# Side-chain swaps in a nanobody against a Rhodobacterales nucleotidyltransferase domain protein

The target is a nucleotidyltransferase domain protein from Rhodobacterales.

Target sequence: MQLQADKAKEMKMVSKGAELRAQHADLDRLVVLCQSELSAVQVWLFGSRARGDHHANSDFDILAILPDDAPDAAEDPITVFLLRRRSGLHADLLVARLTDFEGARDTVNTISFIVHREGVRLDV

Starting nanobody (VHH), numbered sequentially along the chain: EVQLLESGGGLVQPGGSLRLSCAASGFPFELYIMSWVRQAPGKGPEWVSGILWLGHSTYYADSVKGRFTISRDNSKNTLYLQMNSLRAEDTAVYYCARPSTIYLIGDPKYRGQGTLVTVSS

This is the structural model for those sequences.
């Protein structure tokens, strides 16, 4: 069987995020909802499931990155809570605007610091 | 209007324990992430711990991990911080906060008056 070098590289580089979405339909559904309903430009997994030290019943910790011009409604805690419930995933979903997310990249003890170092991209 | 009232601070020897409480009112507590922030004399605010609204996902600054435990009781609108193995460098005013950004230190108008913890031998 012959695999083209570019396809083999692409298959070998299939992200951990893509594998997790294939394994968890509700995670995939949440990512799609973040993209379609919040216009998320990035979606990240962090916490124990990103590190690999989770238990089977551990929650998913998700950060959706919004464009800076996203409406205030996209940050409304009720909107974010209901979107998570519609996915069916046992998750805690956070949102942040891109400039805030990148601006806190090196600020110790922020979610941005944690996600930039241990996070798994779910949107690529 | 949002109100957050911290209590439980005091003077304690190194190695001691304290339990902080934060009574929340004026908002649907269960729909918000919550955090503890501390400010030592002459220093800027430092995030200590955060807890997501399910109460199962908790996060800690490296300086307190393994010693402090954050928890919440959504039925009582109360946030807690159990502090064990206290050290002199834990001396600070501790604030309960409802963060508005991923910084987890919160907007100043969404934090309480604070409760002083002094760790001194």
């Amino acid at each position: 069987m012959q695999l083209q070098a570019d396809k083999a590289k692409e298959m070998k580089m299939v992200s951990k995020g893509a594998e997790l979405r294939a394994q968890h339909a509700d995670l995939d559904r949440l990512v799609v909802l973040c993209q379609s309903e919040l216009s998320a430009v990035q979606v990240w997994l962090f916490g124990s499931r990103a590190r690999g030290d989770h238990h089977a019943n551990s929650d998913f910790d998700i950060l959706a990155i919004l464009p800076d011009d996203a409406p205030d409604a996209a940050e409304d805690p009720i909107t974010v809570f209901l979107l998570r419930r519609r996915s069916g995933l046992h998750a805690d979903l956070l949102v942040a605007r891109l400039t805030d997310f990148e601006g806190a990249r090196d600020t110790v003890n922020t979610i941005s610091f944690i996600v930039h170092r241990e996070g798994v991209r779910l949107d690529v | 209007e949002v109100q957050l009232l911290e209590s439980g601070g005091g003077l304690v020897q190194p190695g001691g324990s304290l339990r902080l409480s934060c009574a929340a009112s004026g908002f649907p507590f269960e729909l918000y992430i919550m955090s503890w922030v501390r400010q030592a004399p002459g220093k800027g605010p430092e995030w200590v711990s955060g807890i997501l609204w399910l109460g199962h996902s908790t996060y800690y600054a490296d300086s307190v991990k393994g010693r402090f435990t954050i928890s919440r009781d959504n039925s009582k609108n109360t946030l807690y911080l159990q502090m064990n193995s206290l050290r002199a460098e834990d001396t600070a005013v501790y604030y309960c906060a409802r963060p508005s950004t991923i910084y987890l230190i919160g907007d100043p108008k969404y934090r309480g008056q604070g409760t002083l913890v002094t760790v001194s031998s």

Every structure and every effect on binding described here comes from computation rather than experiment.

## 1. L52H

The first mutant carries L52H in CDR2, and it underperforms the starting design in silico. The original leucine rests against D92 and L94 on a target strand. Histidine puts a polar ring in its place, which may be a poor partner for the hydrophobic target L94. The mutant cannot be placed reliably on the target, so this explanation rests on the old contacts alone.

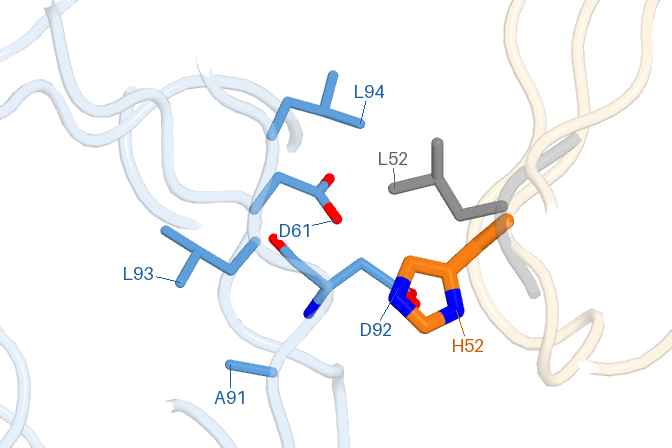
L52H is overlaid on the starting pose near target D61, D92 and L94, with the old side chain in gray, the new one in orange and target residues in blue. Each close-up shows one of several predicted models, with close polar atoms joined by dashes; the text goes by what most predictions agree on, which may be fewer bonds.

## 2. L52Q

With L52Q at the same position, predicted binding is reduced. Glutamine is more flexible than histidine, but it still brings a polar group to where leucine meets target L94. No dependable model of the complex emerges, and the starting design remains the incumbent.

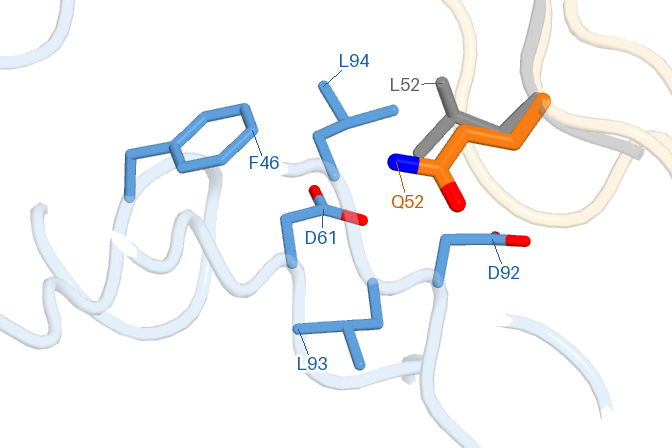
L52Q is superimposed on the starting pose beside target F46, D61, D92 and L94.

## 3. I102T

The CDR3 swap I102T leaves predicted binding essentially unchanged. Isoleucine contacts target A96 and D100, and its backbone hydrogen-bonds to that of target I111. The smaller threonine keeps only the A96 contact, while binder W53 gains one with target R84. The gain may offset the losses, and the swap is not carried forward.

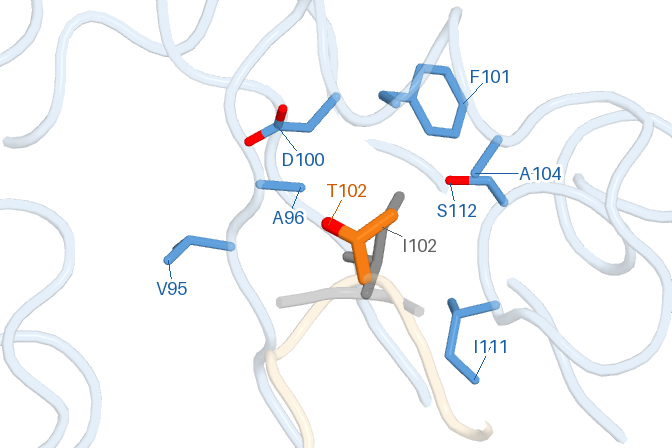
I102T is shown among target A96, D100, F101 and I111.

## 4. Y59H/I102H

The double mutant Y59H/I102H, altered in CDR2 and CDR3, is a poorer predicted binder. In the incumbent, Y59 lies against target F46 and I114 and hydrogen-bonds to target D61. Histidine has a shorter reach than tyrosine and is more polar than the isoleucine beside target A96. Either swap could be responsible, and the mutant's binding geometry is uncertain.

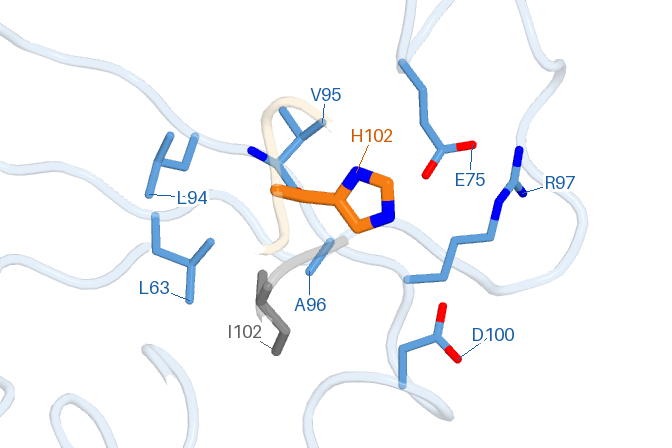
I102H is overlaid on the starting pose near target V95, A96, R97 and D100.

## 5. L52N

L52N is expected to reduce affinity. Asparagine is close to leucine in shape but ends in an amide, and the mutant has no well-defined position on the target. Three polar replacements have now fared alike, which suggests that the site beside target D92 and L94 favors a nonpolar side chain despite the nearby charge.

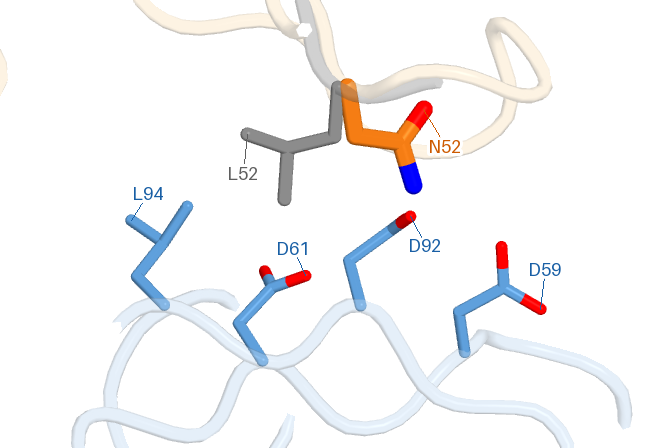
L52N is laid onto the starting pose with target D59, D61, D92 and L94.

## 6. L31R/Y59I

Combining CDR1 and CDR2 swaps in L31R/Y59I is predicted to diminish binding. Binder L31 sits against I78 and F81 on a target helix, a hydrophobic surface with little to offer a charged arginine. Isoleucine at binder position 59 lacks both the ring and the hydroxyl that reaches target D61. Both changes are plausible liabilities, but they are not tested separately and the new contacts are unresolved.

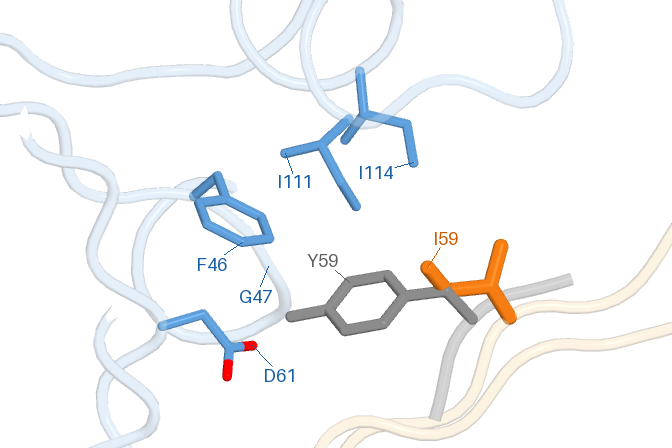
Y59I appears beside target F46, D61, I111 and I114.

## 7. T101V

The CDR3 mutant T101V outperforms the incumbent in silico. Threonine makes no consistent target contact, whereas valine settles against target L94. The two have nearly the same shape, so the likely benefit is the exchange of a hydroxyl for a methyl group next to a leucine. Binder W53 also gains a hydrogen bond to target D92, and binder L104 a contact with target T110. This mutant becomes the incumbent.

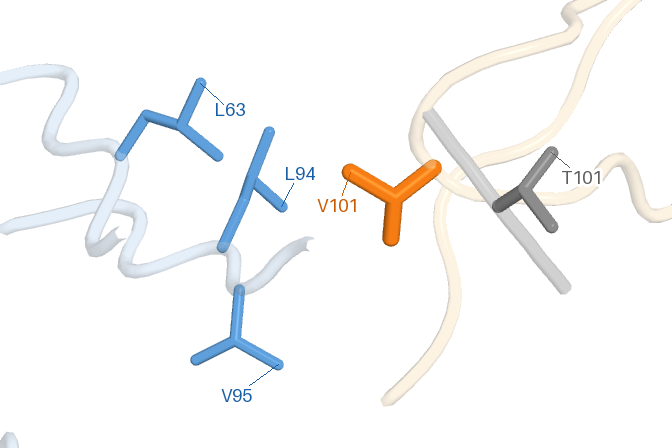
T101V is shown with target L63, L94 and V95.

## 8. I102Y

Predicted binding is reduced when I102Y is added. In the new incumbent, I102 nestles against target A96 and F101. The tyrosine mutant yields no trustworthy pose. Since the smaller threonine is tolerated in the starting design, a reasonable inference is that this site accepts a compact, branched side chain more readily than a long aromatic one.

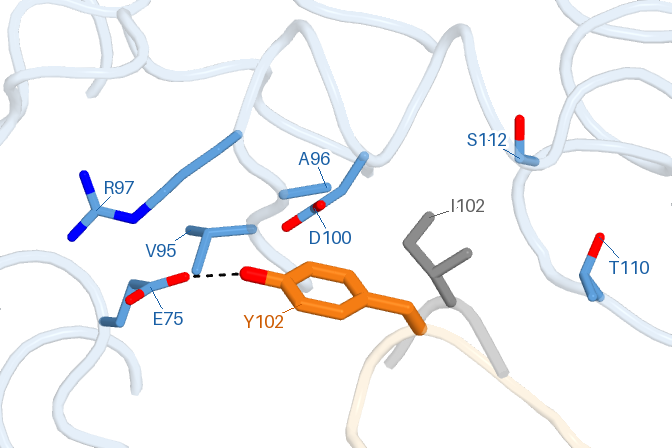
I102Y is drawn near target A96, R97, D100 and S112.

## 9. Y59F/V101A

Y59F/V101A performs about as well as the incumbent in silico. At binder position 59, phenylalanine gives up the hydrogen bond to target D61 and the contact with F46, keeps I114 and adds I111. At position 101, alanine loses target L94 and only grazes V95.

Elsewhere, binder W53 gains contacts with target V80 and L94, and binder I102 with target I111, while binder L52 loses target D61. The neutral result could conceal opposing effects of the two swaps. The incumbent is retained.

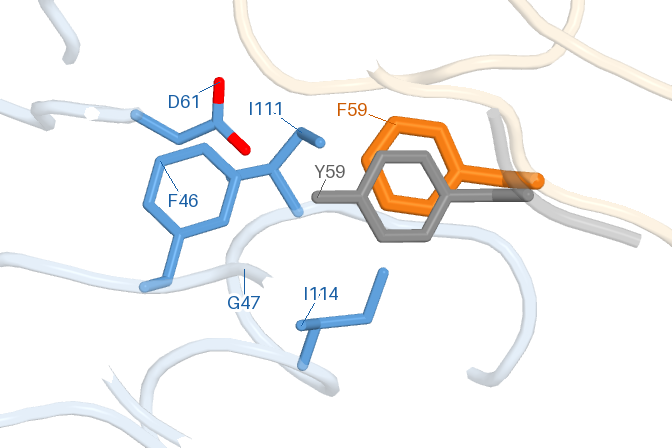
Y59F is shown alongside target F46, D61, I111 and I114.

## 10. L52Y

The L52Y mutant is a far poorer predicted binder. The incumbent's leucine fits among target F46, D61 and D92, where a tyrosine ring may simply be too large, although no reliable complex is available to confirm a clash. Together with the earlier polar swaps, this suggests that position 52 is sensitive to both size and polarity.

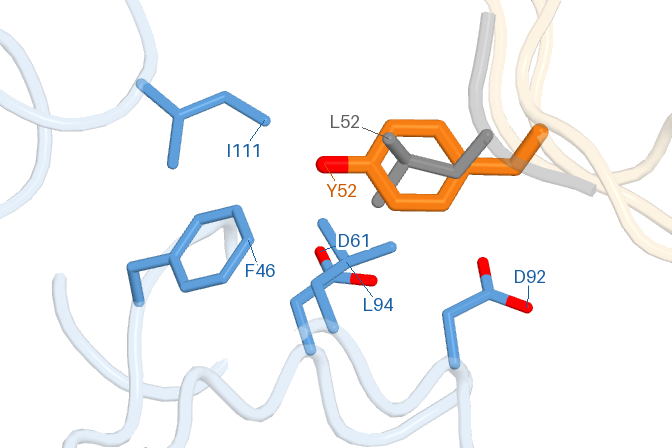
L52Y appears among target F46, D61, D92 and L94.

## 11. Y32M

Y32M, in CDR1, underperforms in silico. The tyrosine lies against target P77, and aromatic rings often pair well with the ring of proline. Methionine is hydrophobic but flexible and has no flat face, which may explain the result. Its own contacts cannot be assigned with confidence.

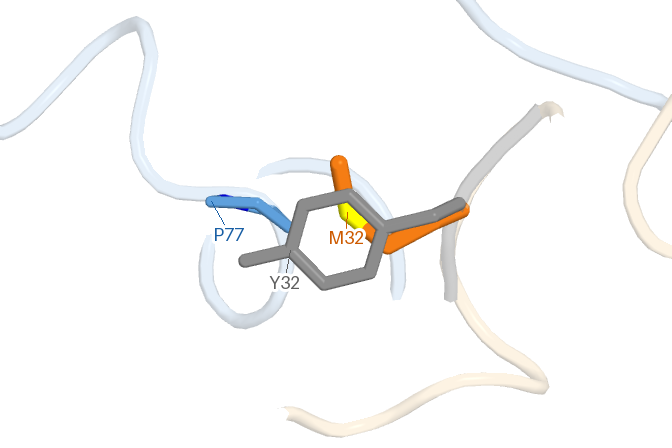
Y32M is shown next to target P77.

## 12. H56N/Y59F

The paired CDR2 swaps H56N/Y59F are expected to enhance affinity. Asparagine preserves the hydrogen bond that histidine makes to target D59. Phenylalanine keeps the ring against target F46 and I114 but cannot hydrogen-bond to D61, and binder L104 loses its contact with target T110.

These contacts do not explain the improvement, and neither swap can be credited alone. They do suggest that the tyrosine hydroxyl is dispensable. Both swaps join T101V in the incumbent.

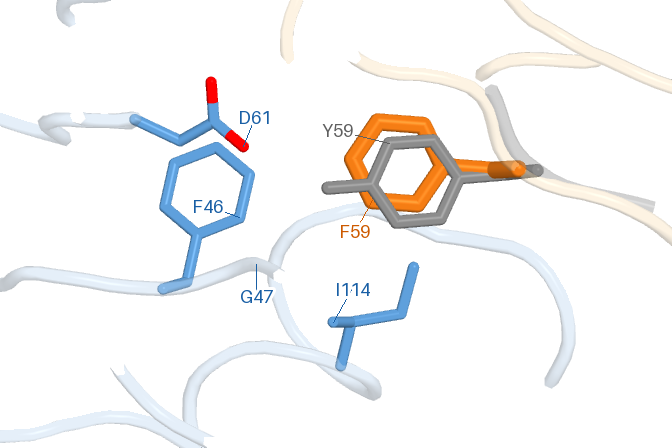
Y59F is drawn with target F46, G47, D61 and I114.

## 13. L31Y

The CDR1 swap L31Y is predicted to diminish binding. Leucine touches target P77, I78 and F81, while tyrosine reaches only the last two. In CDR2, binder L52 also loses target D61 and binder F59 loses target F46. The larger ring may shift the nanobody enough to loosen other parts of the interface.

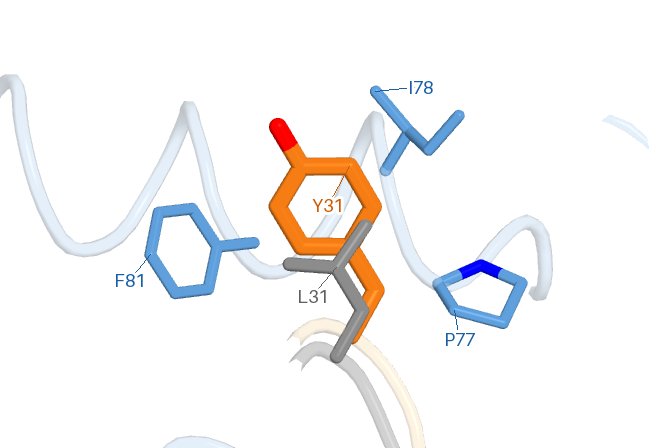
L31Y is shown against target P77, I78 and F81.

## 14. Y103F

With Y103F in CDR3, the nanobody is a poorer predicted binder. Both rings contact target A104 and T110, and the one contact lost is between neighboring binder I102 and target F101. The hydroxyl may help to position the loop, but the contacts reveal no direct role for it.

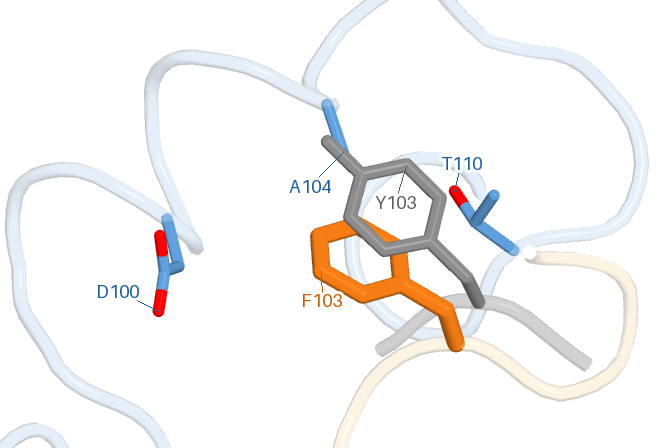
Y103F appears with target D100, A104 and T110.

## 15. F59N

Predicted binding is sharply reduced by F59N. The incumbent's phenylalanine spans target F46 and I114, two hydrophobic side chains. A small amide probably cannot cover that surface, and the mutant finds no convincing placement on the target.

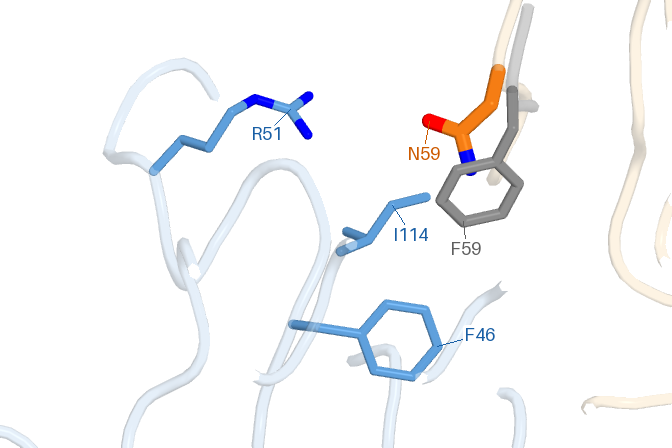
F59N is shown near target F46, R51 and I114.

## 16. F59D

F59D underperforms the incumbent by a wide margin in silico. Aspartate removes the ring from target F46 and I114 and introduces a negative charge, which would be costly to bury and might be repelled by target D61. With the bound geometry uncertain, both explanations remain inferences.

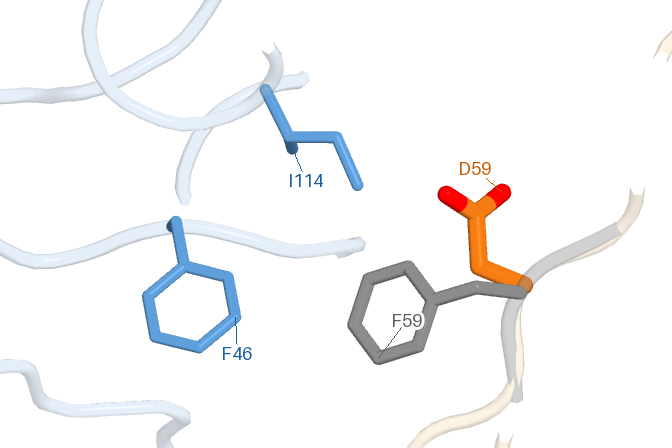
F59D is overlaid on the incumbent's pose beside target F46 and I114.

## 17. F59V

F59V is expected to reduce affinity greatly. Valine is nonpolar, but it is probably too short to reach across target F46 and I114, and no dependable pose results. Hydrophobicity alone therefore seems insufficient: of the residues tried here, only tyrosine and phenylalanine appear in designs that hold their ground.

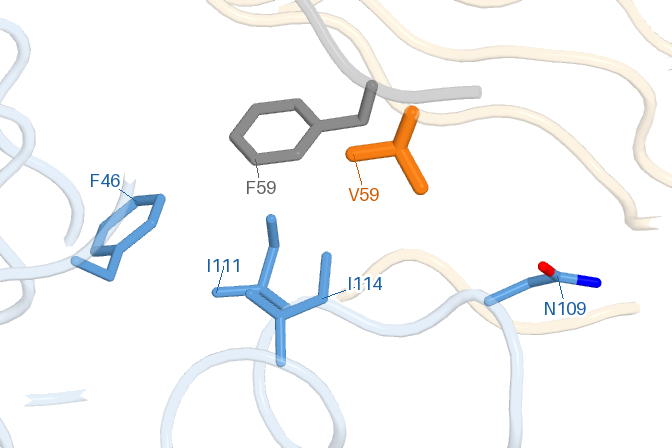
F59V is drawn among target F46, N109, I111 and I114.

## 18. W53A

The CDR2 swap W53A is predicted to boost binding substantially. Tryptophan contacts target V80, D92, L93 and L94, and hydrogen-bonds to D92 through both backbone and side chain. Alanine keeps only the backbone bond. Meanwhile, binder I33 gains a contact with target L94, and binder F59 trades target F46 for I111.

The bulky indole may have kept the neighboring residues from seating well, although the contacts alone do not account for so large a gain. A side chain can touch the target extensively without helping. This mutant becomes the incumbent.

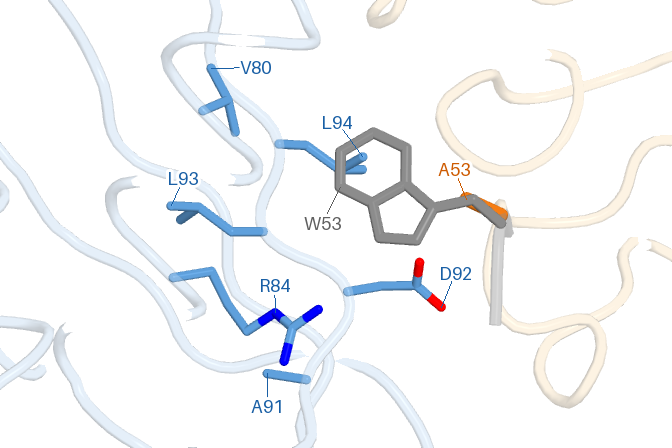
W53A is shown with target V80, R84, D92, L93 and L94.

## The final design

The best design overall carries W53A/H56N/Y59F/T101V. It is a far better predicted binder than the starting nanobody, and its interface is modelled with confidence.

Final sequence: EVQLLESGGGLVQPGGSLRLSCAASGFPFELYIMSWVRQAPGKGPEWVSGILALGNSTFYADSVKGRFTISRDNSKNTLYLQMNSLRAEDTAVYYCARPSVIYLIGDPKYRGQGTLVTVSS

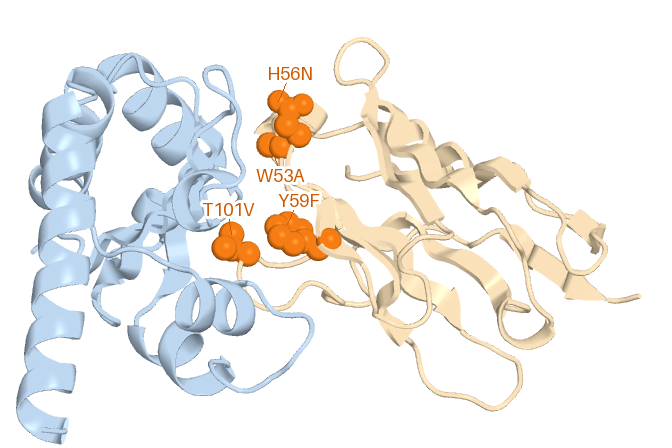
The whole final complex is shown with the target in pale blue, the binder in pale orange and the side chains that differ from the start as orange spheres.

## What this target wants from a binder

The predictions favor a CDR2 that hydrogen-bonds to the target's aspartates. The backbones of binder A53 and L54 engage target D92, binder N56 engages target D59, and binder S57 engages target D61. Within this loop, the models prefer leucine at 52, a small alanine over tryptophan at 53, and a six-membered aromatic ring at 59, facing target I111 and I114.

Around these bonds, the favored contacts are largely nonpolar. In CDR1, L31 and Y32 cover the target helix bearing P77, I78 and F81. Binder I33 and V101 meet target L94, and framework W47 meets target N109. In CDR3, a compact, branched residue suits position 102, where isoleucine contacts target A96, F101 and S112 and pairs its backbone with that of I111. Binder Y103, best left with its hydroxyl, lies against target A104 and T110, and binder L104 against target I111.

The predictions argue against polar or bulky residues at binder position 52, small or charged ones at 59, tyrosine at 31 or 102, and methionine at 32. Overall, they favor nonpolar side chains sized to each site, arranged around preserved backbone hydrogen bonds.